# Side-chain swaps in a minibinder against a Lachnospiraceae helix-turn-helix protein

Target, possibly one domain of the protein: MNKDILLNDKLNNCHLNLHTLSERSGVAYSTIYNLFTGKKSITDAKTESLYRIARVLGISMDELFIQFTQKDNGQPIKDFLLMWEDEVIASIRVGETTVKIQRFDVNPIKQIFYKDEISRFEFGEILRRRCWDEHRPDIKEVLKMIGLDEFNPYKICMITHGKMVQDKTWFKFEGETICYADLLRKKNAS

Starting binder, 90 residues: MEKVLKFRARVVSVYRDDDLIILRLIDEDDDGFAIVVEKDPDDPDYYILTIVDDEGNAESYIADPDVPDEILLFASFSDGYDPLEIVVND

A model of the two together, with the target as the first chain:
Amino acid sequence: MNKDILLNDKLNNCHLNLHTLSERSGVAYSTIYNLFTGKKSITDAKTESLYRIARVLGISMDELFIQFTQKDNGQPIKDFLLMWEDEVIASIRVGETTVKIQRFDVNPIKQIFYKDEISRFEFGEILRRRCWDEHRPDIKEVLKMIGLDEFNPYKICMITHGKMVQDKTWFKFEGETICYADLLRKKNAS
Amino acid sequence: MEKVLKFRARVVSVYRDDDLIILRLIDEDDDGFAIVVEKDPDDPDYYILTIVDDEGNAESYIADPDVPDEILLFASFSDGYDPLEIVVND
Repeated sequence: MNKDILLNDKLNNCHLNLHTLSERSGVAYSTIYNLFTGKKSITDAKTESLYRIARVLGISMDELFIQFTQKDNGQPIKDFLLMWEDEVIASIRVGETTVKIQRFDVNPIKQIFYKDEISRFEFGEILRRRCWDEHRPDIKEVLKMIGLDEFNPYKICMITHGKMVQDKTWFKFEGETICYADLLRKKNAS
Repeated sequence: MEKVLKFRARVVSVYRDDDLIILRLIDEDDDGFAIVVEKDPDDPDYYILTIVDDEGNAESYIADPDVPDEILLFASFSDGYDPLEIVVND
């Protein structure tokens, strides 16, 4: 299961997992699993089930709906190659509803996508984890440094190339000739 | 035959679904490795735990049913280079 705790801030804040969410909401586990993995659209779910889930998470129906139906929060991110240093380890094709991943290197320490196909929701959550913490006190100053007014994982990753301090994984977009060394030269703000 | 795997590592990321947990770690020497936990396809009561180093070398073990929860708990509360001990079977 794509991370219900790791991919959804409200689950993490409540220290819940999908089994506990099912128990506390009274919604069948299969329903919750299918919603959180993108196998079932929230627009096809029963209103009462969504209400019960929202109540357990401590958020409104509007917030729940936005979290599950939120499109890319701005410009679509283009198809890209997933890189480890200067090695191509995967090809990412970003569709309107799904993202398709072809992995060339199966080493899990290099990858950030572990399925061949994921929903746009799951994809957005993975991109969020490749960004600064949205809730850090200086987030507005950090965003301003890269020319952004708001926290948008898609826009952030297009500018940062998804590079984190902790690993050597990054995104190479179509037409770019940038290499890993170029990213290291620009790694001066922490 | 029980074995205790011992690590001192910082959590980089956690991936989780019903069938798979992947914990990416960095040890104190700044070397990356991963712990992969997946359901045993031949025995649904057990898990296969695989340690993968940064060169792709892999070593697998049979893990007790409570190991997935131990790993997720470690991932949720670990801060910095914390010890992690996992009991497995060869």

The target site consists mostly of two loop regions, Asn107 to Lys115 and Val165 to Lys168, with Trp84 and Thr169 on strands and Glu122 and Arg130 in helical segments. All structures here, and the binding outcomes drawn from them, are computed rather than measured.

Every swap is in the binder. Each variant is built on, and compared with, the working design, meaning the best so far.

## 1. Arg16Ile

Could Arg16Ile cost the binder some of its predicted grip?

Prediction: No, the grip stays about the same. With either side chain at this first-strand position, the binder has no reliable placement, so contacts offer no explanation.

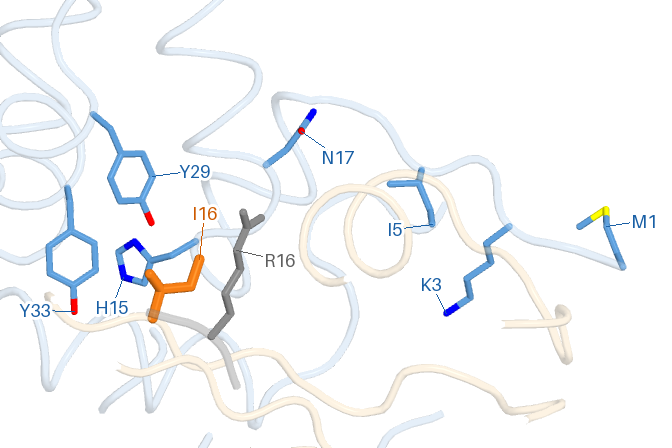
Arg16Ile (old side chain gray, new orange), with target residues in blue, including His15, Tyr29 and Tyr33. These views use one predicted model apiece and draw its polar contacts as dashes; only those that persist from model to model count as bonds in the text.

## 2. Asp54Glu

Is the Asp54Glu variant expected to be affinity-enhancing, affinity-reducing or neutral?

Prediction: Affinity-enhancing, and it becomes the working design. The binder now takes a defined position, with its loop residue Glu54 against target Ile109 and making a backbone hydrogen bond to target Asn107. The extra methylene may supply useful reach.

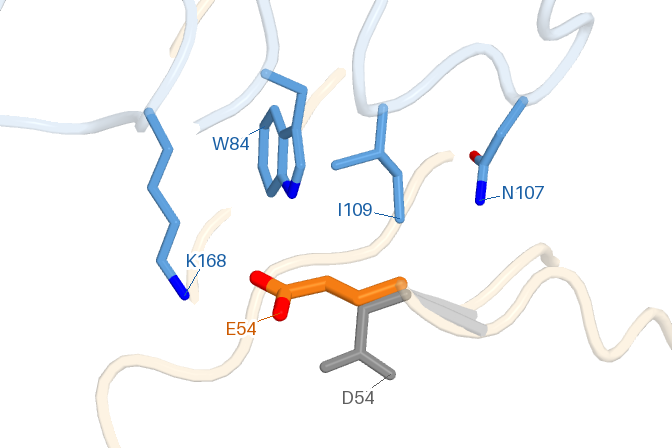
Asp54Glu with target Trp84, Asn107, Ile109 and Lys168.

## 3. Ile26Val+Gly32Tyr

What is the call on Ile26Val+Gly32Tyr: keep, cut or indifferent?

Prediction: Keep both; binding improves greatly. On strand 3, Gly32 only grazes target Ile109, whereas Tyr32 lies against target Trp84, Ile109, Asp167 and Lys168 and hydrogen-bonds to the Gln166 backbone. Position 26 gives up a faint contact with target Gln166.

Binder Val12 now meets target Asp167, and binder Arg24 and Glu54 gain hydrogen bonds to target Thr169 and Trp84, respectively. Filling the space beside glycine plausibly helps, though neither swap is tested alone.

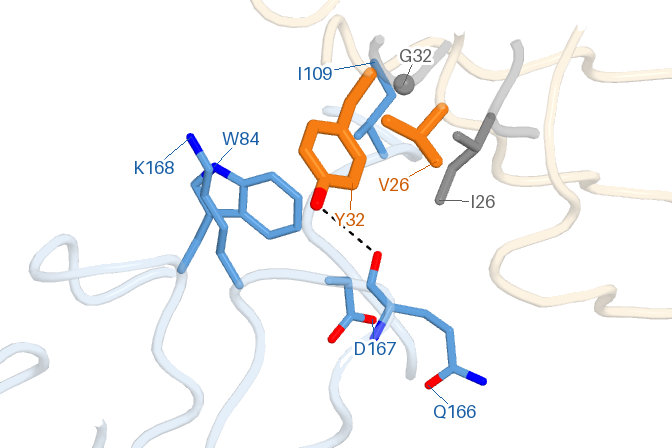
Ile26Val+Gly32Tyr with target Trp84, Ile109, Gln166, Asp167 and Lys168.

## 4. Asp53Lys+Glu54Asp

Which category fits Asp53Lys+Glu54Asp: affinity-enhancing, affinity-reducing or affinity-neutral?

Prediction: Affinity-reducing. Both positions lose backbone hydrogen bonds to target Asn107, and position 54 loses its contacts with target Trp84 and its salt bridge to target Lys168. Aspartate may be too short, although Lys53 could share the blame.

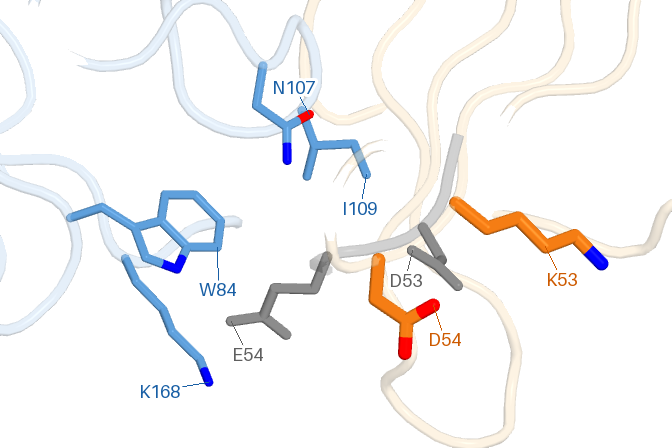
Asp53Lys+Glu54Asp with target Trp84, Asn107, Ile109 and Lys168.

## 5. Val36Phe

Could Val36Phe weaken the modelled grip?

Prediction: Yes, the grip loosens sharply. Either side chain rests on target Pro108, but binder Glu54 loses hold of target Trp84. The bulky ring may shift how the binder sits.

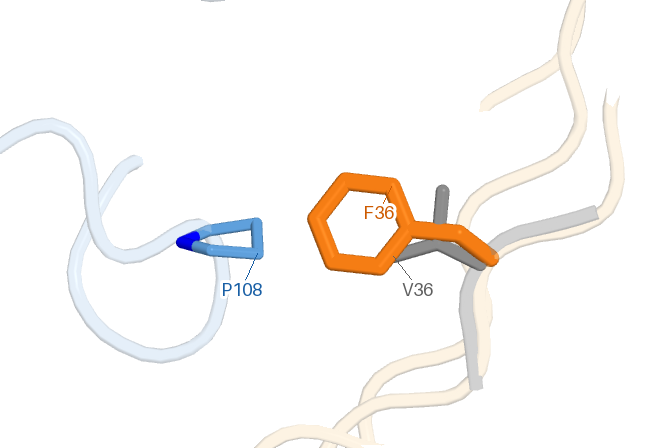
Val36Phe with target Pro108, the old binder overlaid on the new pose.

## 6. Tyr15Asp+Glu54Phe

How would you classify the predicted affinity effect of Tyr15Asp+Glu54Phe?

Prediction: Affinity-reducing. Asp15 stays against target Tyr114, adding a hydrogen bond to it and a salt bridge to target Arg129. Phe54 still touches target Trp84 but forfeits the hydrogen bond there and the salt bridge to target Lys168. Those losses may outweigh the gains, but the swaps cannot be separated.

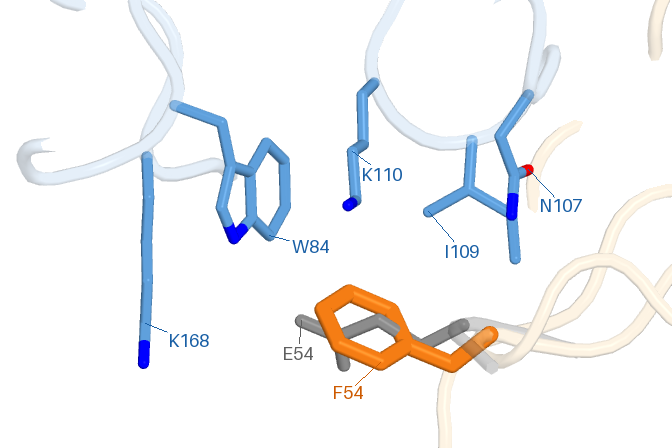
Glu54Phe with target Trp84, Ile109, Lys110 and Lys168.

## 7. Tyr15Phe

Keep, cut or indifferent: where does Tyr15Phe fall?

Prediction: Cut; binding worsens. The ring still meets target Tyr114 and also touches target Lys115. Removing the hydroxyl carries a cost that the contacts do not explain.

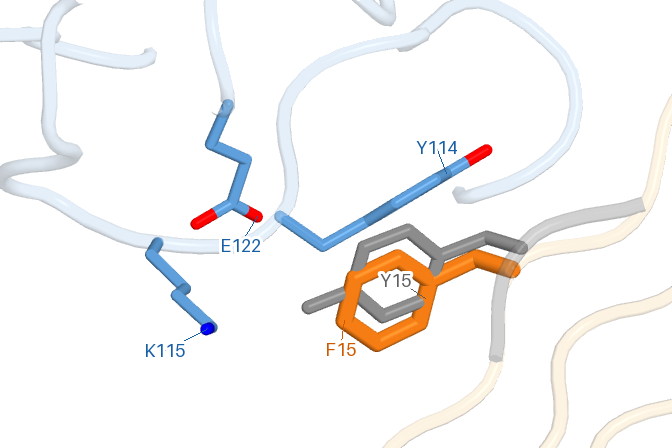
Tyr15Phe with target Tyr114, Lys115 and Glu122.

## 8. Ile22Leu+Glu54His

Is Ile22Leu+Glu54His affinity-enhancing, affinity-reducing or affinity-neutral in the model?

Prediction: Strongly affinity-reducing. Leu22 retains contact with target Pro108 and Tyr114, but His54 loses glutamate's bonds to target Trp84, Asn107 and Lys168. Binder Val36 and Asp53 also lose contacts. Histidine lacks the negative charge that suits a lysine partner, though leucine may contribute too.

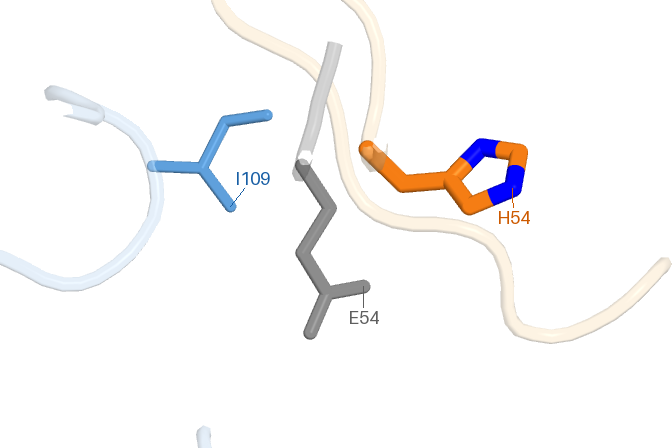
Glu54His with target Ile109, the old binder overlaid on the new pose.

## 9. Tyr32Leu+Phe33Trp

Might Tyr32Leu+Phe33Trp cost some predicted grip?

Prediction: Yes, the grip loosens. Leu32 keeps much of tyrosine's packing but loses target Lys168 and the hydrogen bond to target Gln166. Binder Val12, Arg24 and Glu54 also shed contacts. Position 33 only brushes target Ile109 either way, which points toward Leu32 without isolating it.

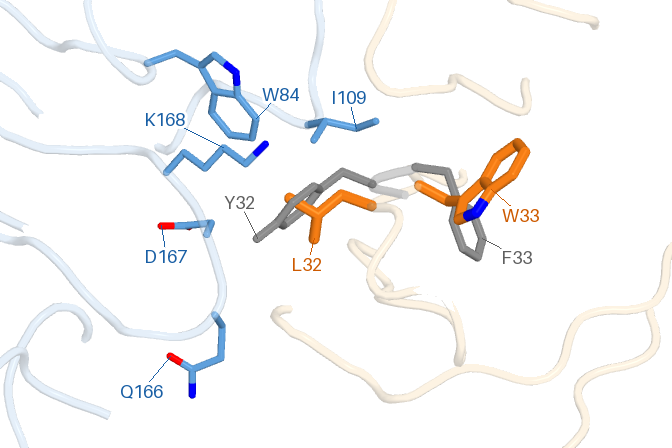
Tyr32Leu+Phe33Trp with target Trp84, Ile109, Gln166 and Lys168.

## 10. Tyr32Phe

Would you class the Tyr32Phe variant as affinity-enhancing, affinity-reducing or neutral?

Prediction: Neutral. Phenylalanine covers the same patch without hydrogen-bonding to the backbone of target Gln166, suggesting that this hydroxyl is dispensable.

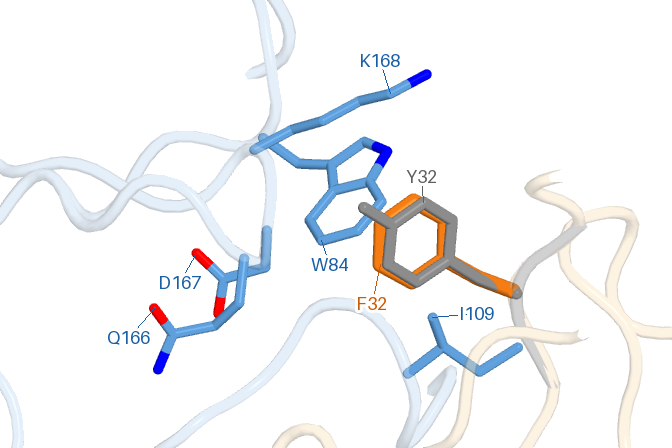
Tyr32Phe in overlay, with target Trp84, Ile109, Gln166, Asp167 and Lys168.

## 11. Phe33Tyr+Val52Ser

What is your call on Phe33Tyr+Val52Ser?

Prediction: Indifferent; binding is essentially flat. Position 33 still skims target Ile109. On strand 4, Ser52 touches target Pro108 more lightly than valine does, and binder Ile22 leaves that proline, apparently at little net cost.

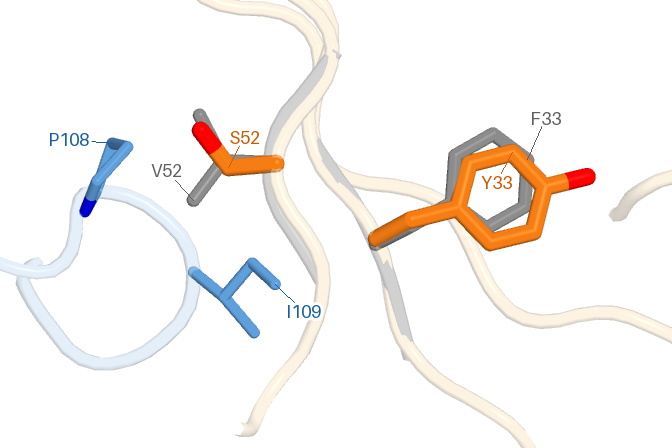
Phe33Tyr+Val52Ser in overlay, with target Pro108 and Ile109.

## 12. Tyr15Glu+Ile22Leu

Which predicted affinity category suits Tyr15Glu+Ile22Leu?

Prediction: Strongly affinity-reducing. In the working design, both positions lean on target Tyr114, and Ile22 also meets target Pro108. The variant cannot be placed reliably. Disturbed packing around that tyrosine is a possible cause, from either swap.

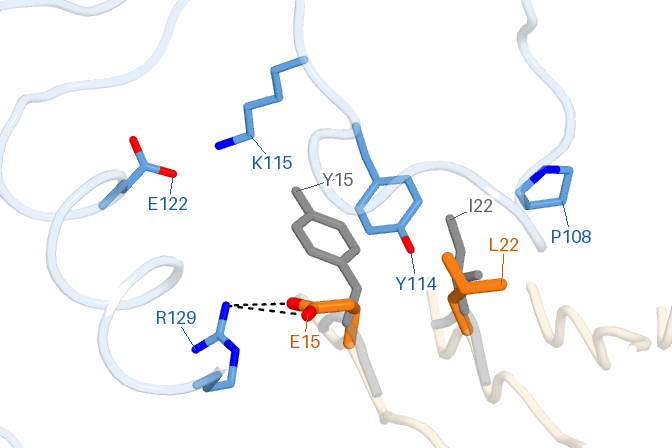
Tyr15Glu+Ile22Leu with target Pro108, Tyr114, Lys115, Glu122 and Arg129.

## 13. Asp17Gln+Arg24Leu

Could Asp17Gln+Arg24Leu loosen the computed grip?

Prediction: Yes, severely, and no dependable pose remains. Binder Asp17 ordinarily forms a salt bridge with target Lys115. Binder Arg24 forms one with target Asp167 and hydrogen-bonds to target Thr169 and the backbones of Ile109 and Gln111. Both charges disappear, and leucine's side chain cannot hydrogen-bond, which probably dismantles this network.

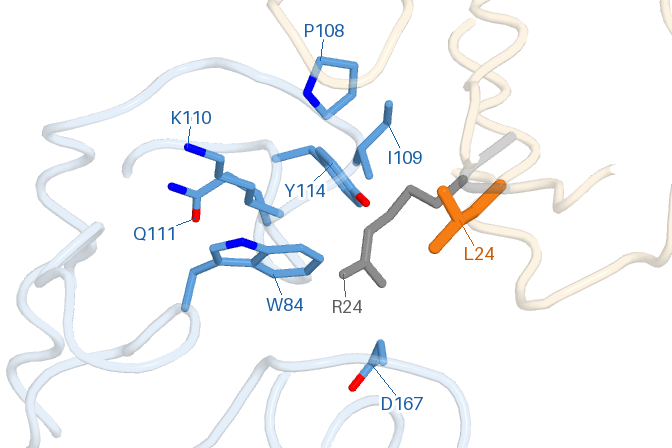
Arg24Leu with target Ile109, Gln111, Tyr114 and Asp167.

## 14. Val36Tyr

How should the Val36Tyr variant be classified for expected affinity?

Prediction: Affinity-reducing. Tyrosine touches target Pro108 as valine does, so the contacts reveal little. Together with Val36Phe, the result suggests limited room for a ring.

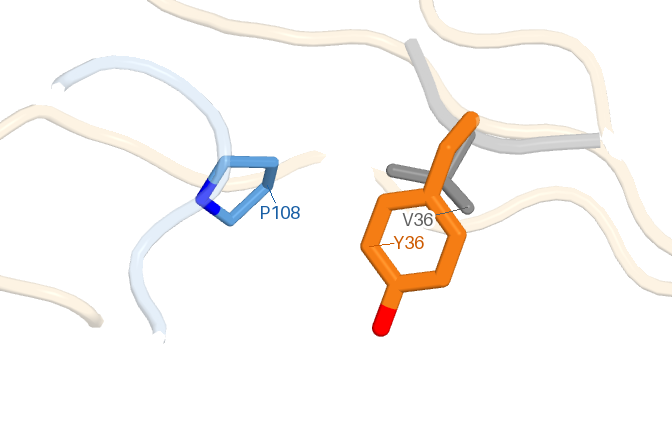
Val36Tyr with target Pro108.

## 15. Ile22Tyr

Is the call on Ile22Tyr keep, cut or indifferent?

Prediction: Cut; binding worsens greatly. Ile22, on strand 2, nestles against target Pro108 and Tyr114, whereas the variant finds no convincing placement. Tyrosine is probably too large here.

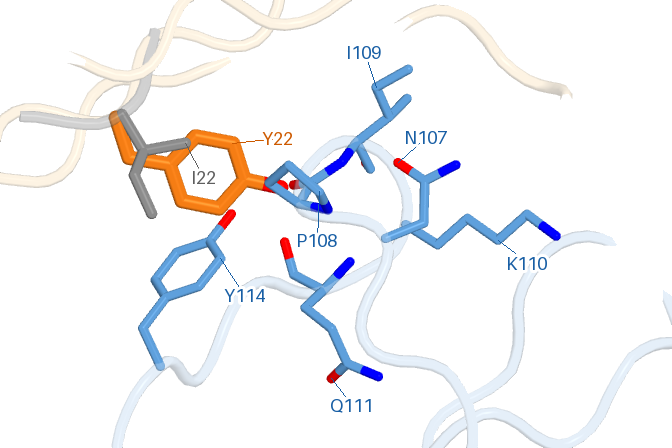
Ile22Tyr laid onto the earlier pose, with target Pro108, Ile109 and Tyr114.

## 16. Val52Thr

How would you categorise Val52Thr: affinity-enhancing, affinity-reducing or affinity-neutral?

Prediction: Affinity-enhancing, and it joins the working design. Threonine keeps valine's branched shape and its contact with target Pro108 while adding a hydroxyl. Binder Ile22 leaves that proline, and binder Glu54 approaches the like-charged target Glu85. These changes do not explain the gain.

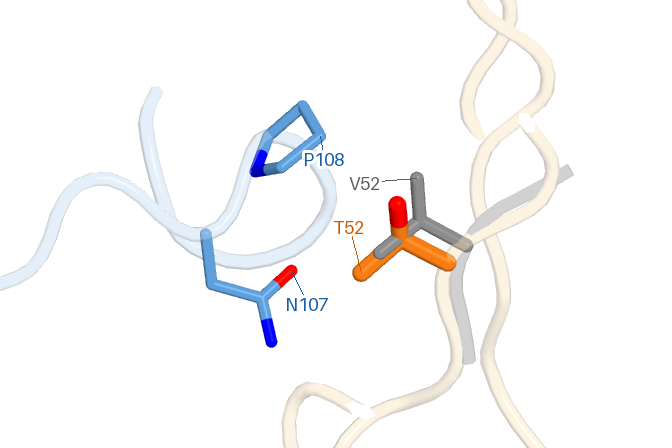
Val52Thr with target Asn107 and Pro108.

## 17. Val12Leu+Tyr32Ser

Could Val12Leu+Tyr32Ser cost the binder some modelled grip?

Prediction: No, the grip tightens, and both swaps carry forward. Leu12, like valine, meets target Gln166 and Asp167, while Ser32 retains only target Trp84 and Ile109. Binder Glu54 loses its hydrogen bond to target Trp84 but is no longer near target Glu85.

Binder Arg10 gains a hydrogen bond to the backbone of target Val165, and binder Val26 and Tyr81 engage target Gln166. Together, the swaps may let this target loop settle closer.

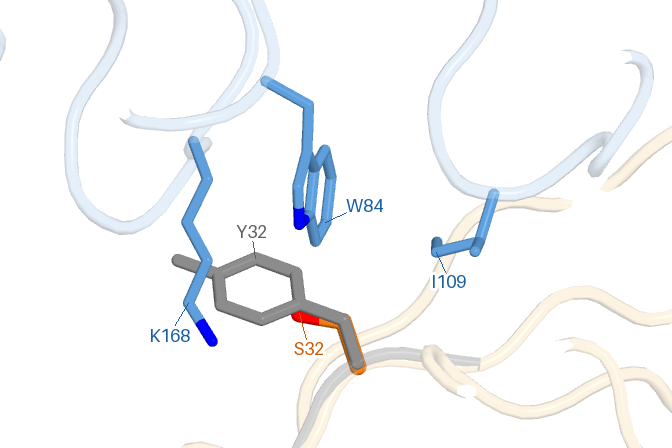
Tyr32Ser in overlay, with target Trp84, Ile109 and Lys168.

## 18. Arg10Val

Is the Arg10Val variant predicted to be affinity-enhancing, affinity-reducing or neutral?

Prediction: Neutral, so Arg10 stays. Valine gives up hydrogen bonds to target Val165 and Gln166 and merely grazes the latter, suggesting that those bonds add little.

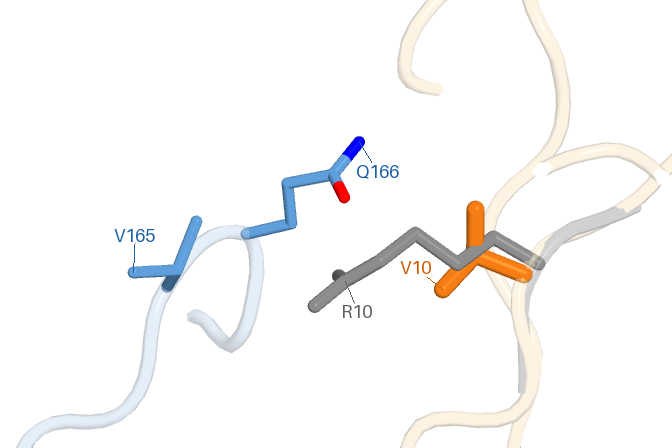
Arg10Val with target Val165 and Gln166.

## What the predictions favor

The best design is variant 17, predicted to bind far better than the start, from which it differs by Val12Leu+Ile26Val+Gly32Ser+Val52Thr+Asp54Glu.

Its sequence: MEKVLKFRARVLSVYRDDDLIILRLVDEDDDSFAIVVEKDPDDPDYYILTITDEEGNAESYIADPDVPDEILLFASFSDGYDPLEIVVND

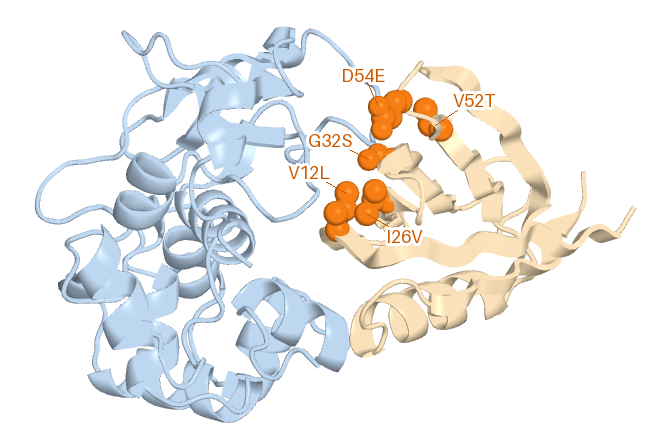
The final complex, target pale blue and binder pale orange, with side chains that differ from the start as orange spheres.

The predictions favor binder strands laid against both target loops, supported by complementary charges: binder Glu54 with target Lys168, binder Arg24 with target Asp167, and binder Asp17 with target Lys115. Arg24 and Asp17 are tested only together.

Around target Pro108 and Tyr114, the preferred binder residues are Tyr15 and the compact, branched Ile22, Val36 and Thr52. Toward target Trp84 and Gln166, tyrosine and phenylalanine serve about equally at binder position 32, but Ser32 paired with Leu12 does better than Tyr32 with Val12. Binder position 10 tolerates valine.

The predictions argue against aromatic rings at binder positions 22 and 36, and against removing the Tyr15 hydroxyl. Every variant that replaces Glu54 or introduces Leu22 also fares worse, though always alongside another swap.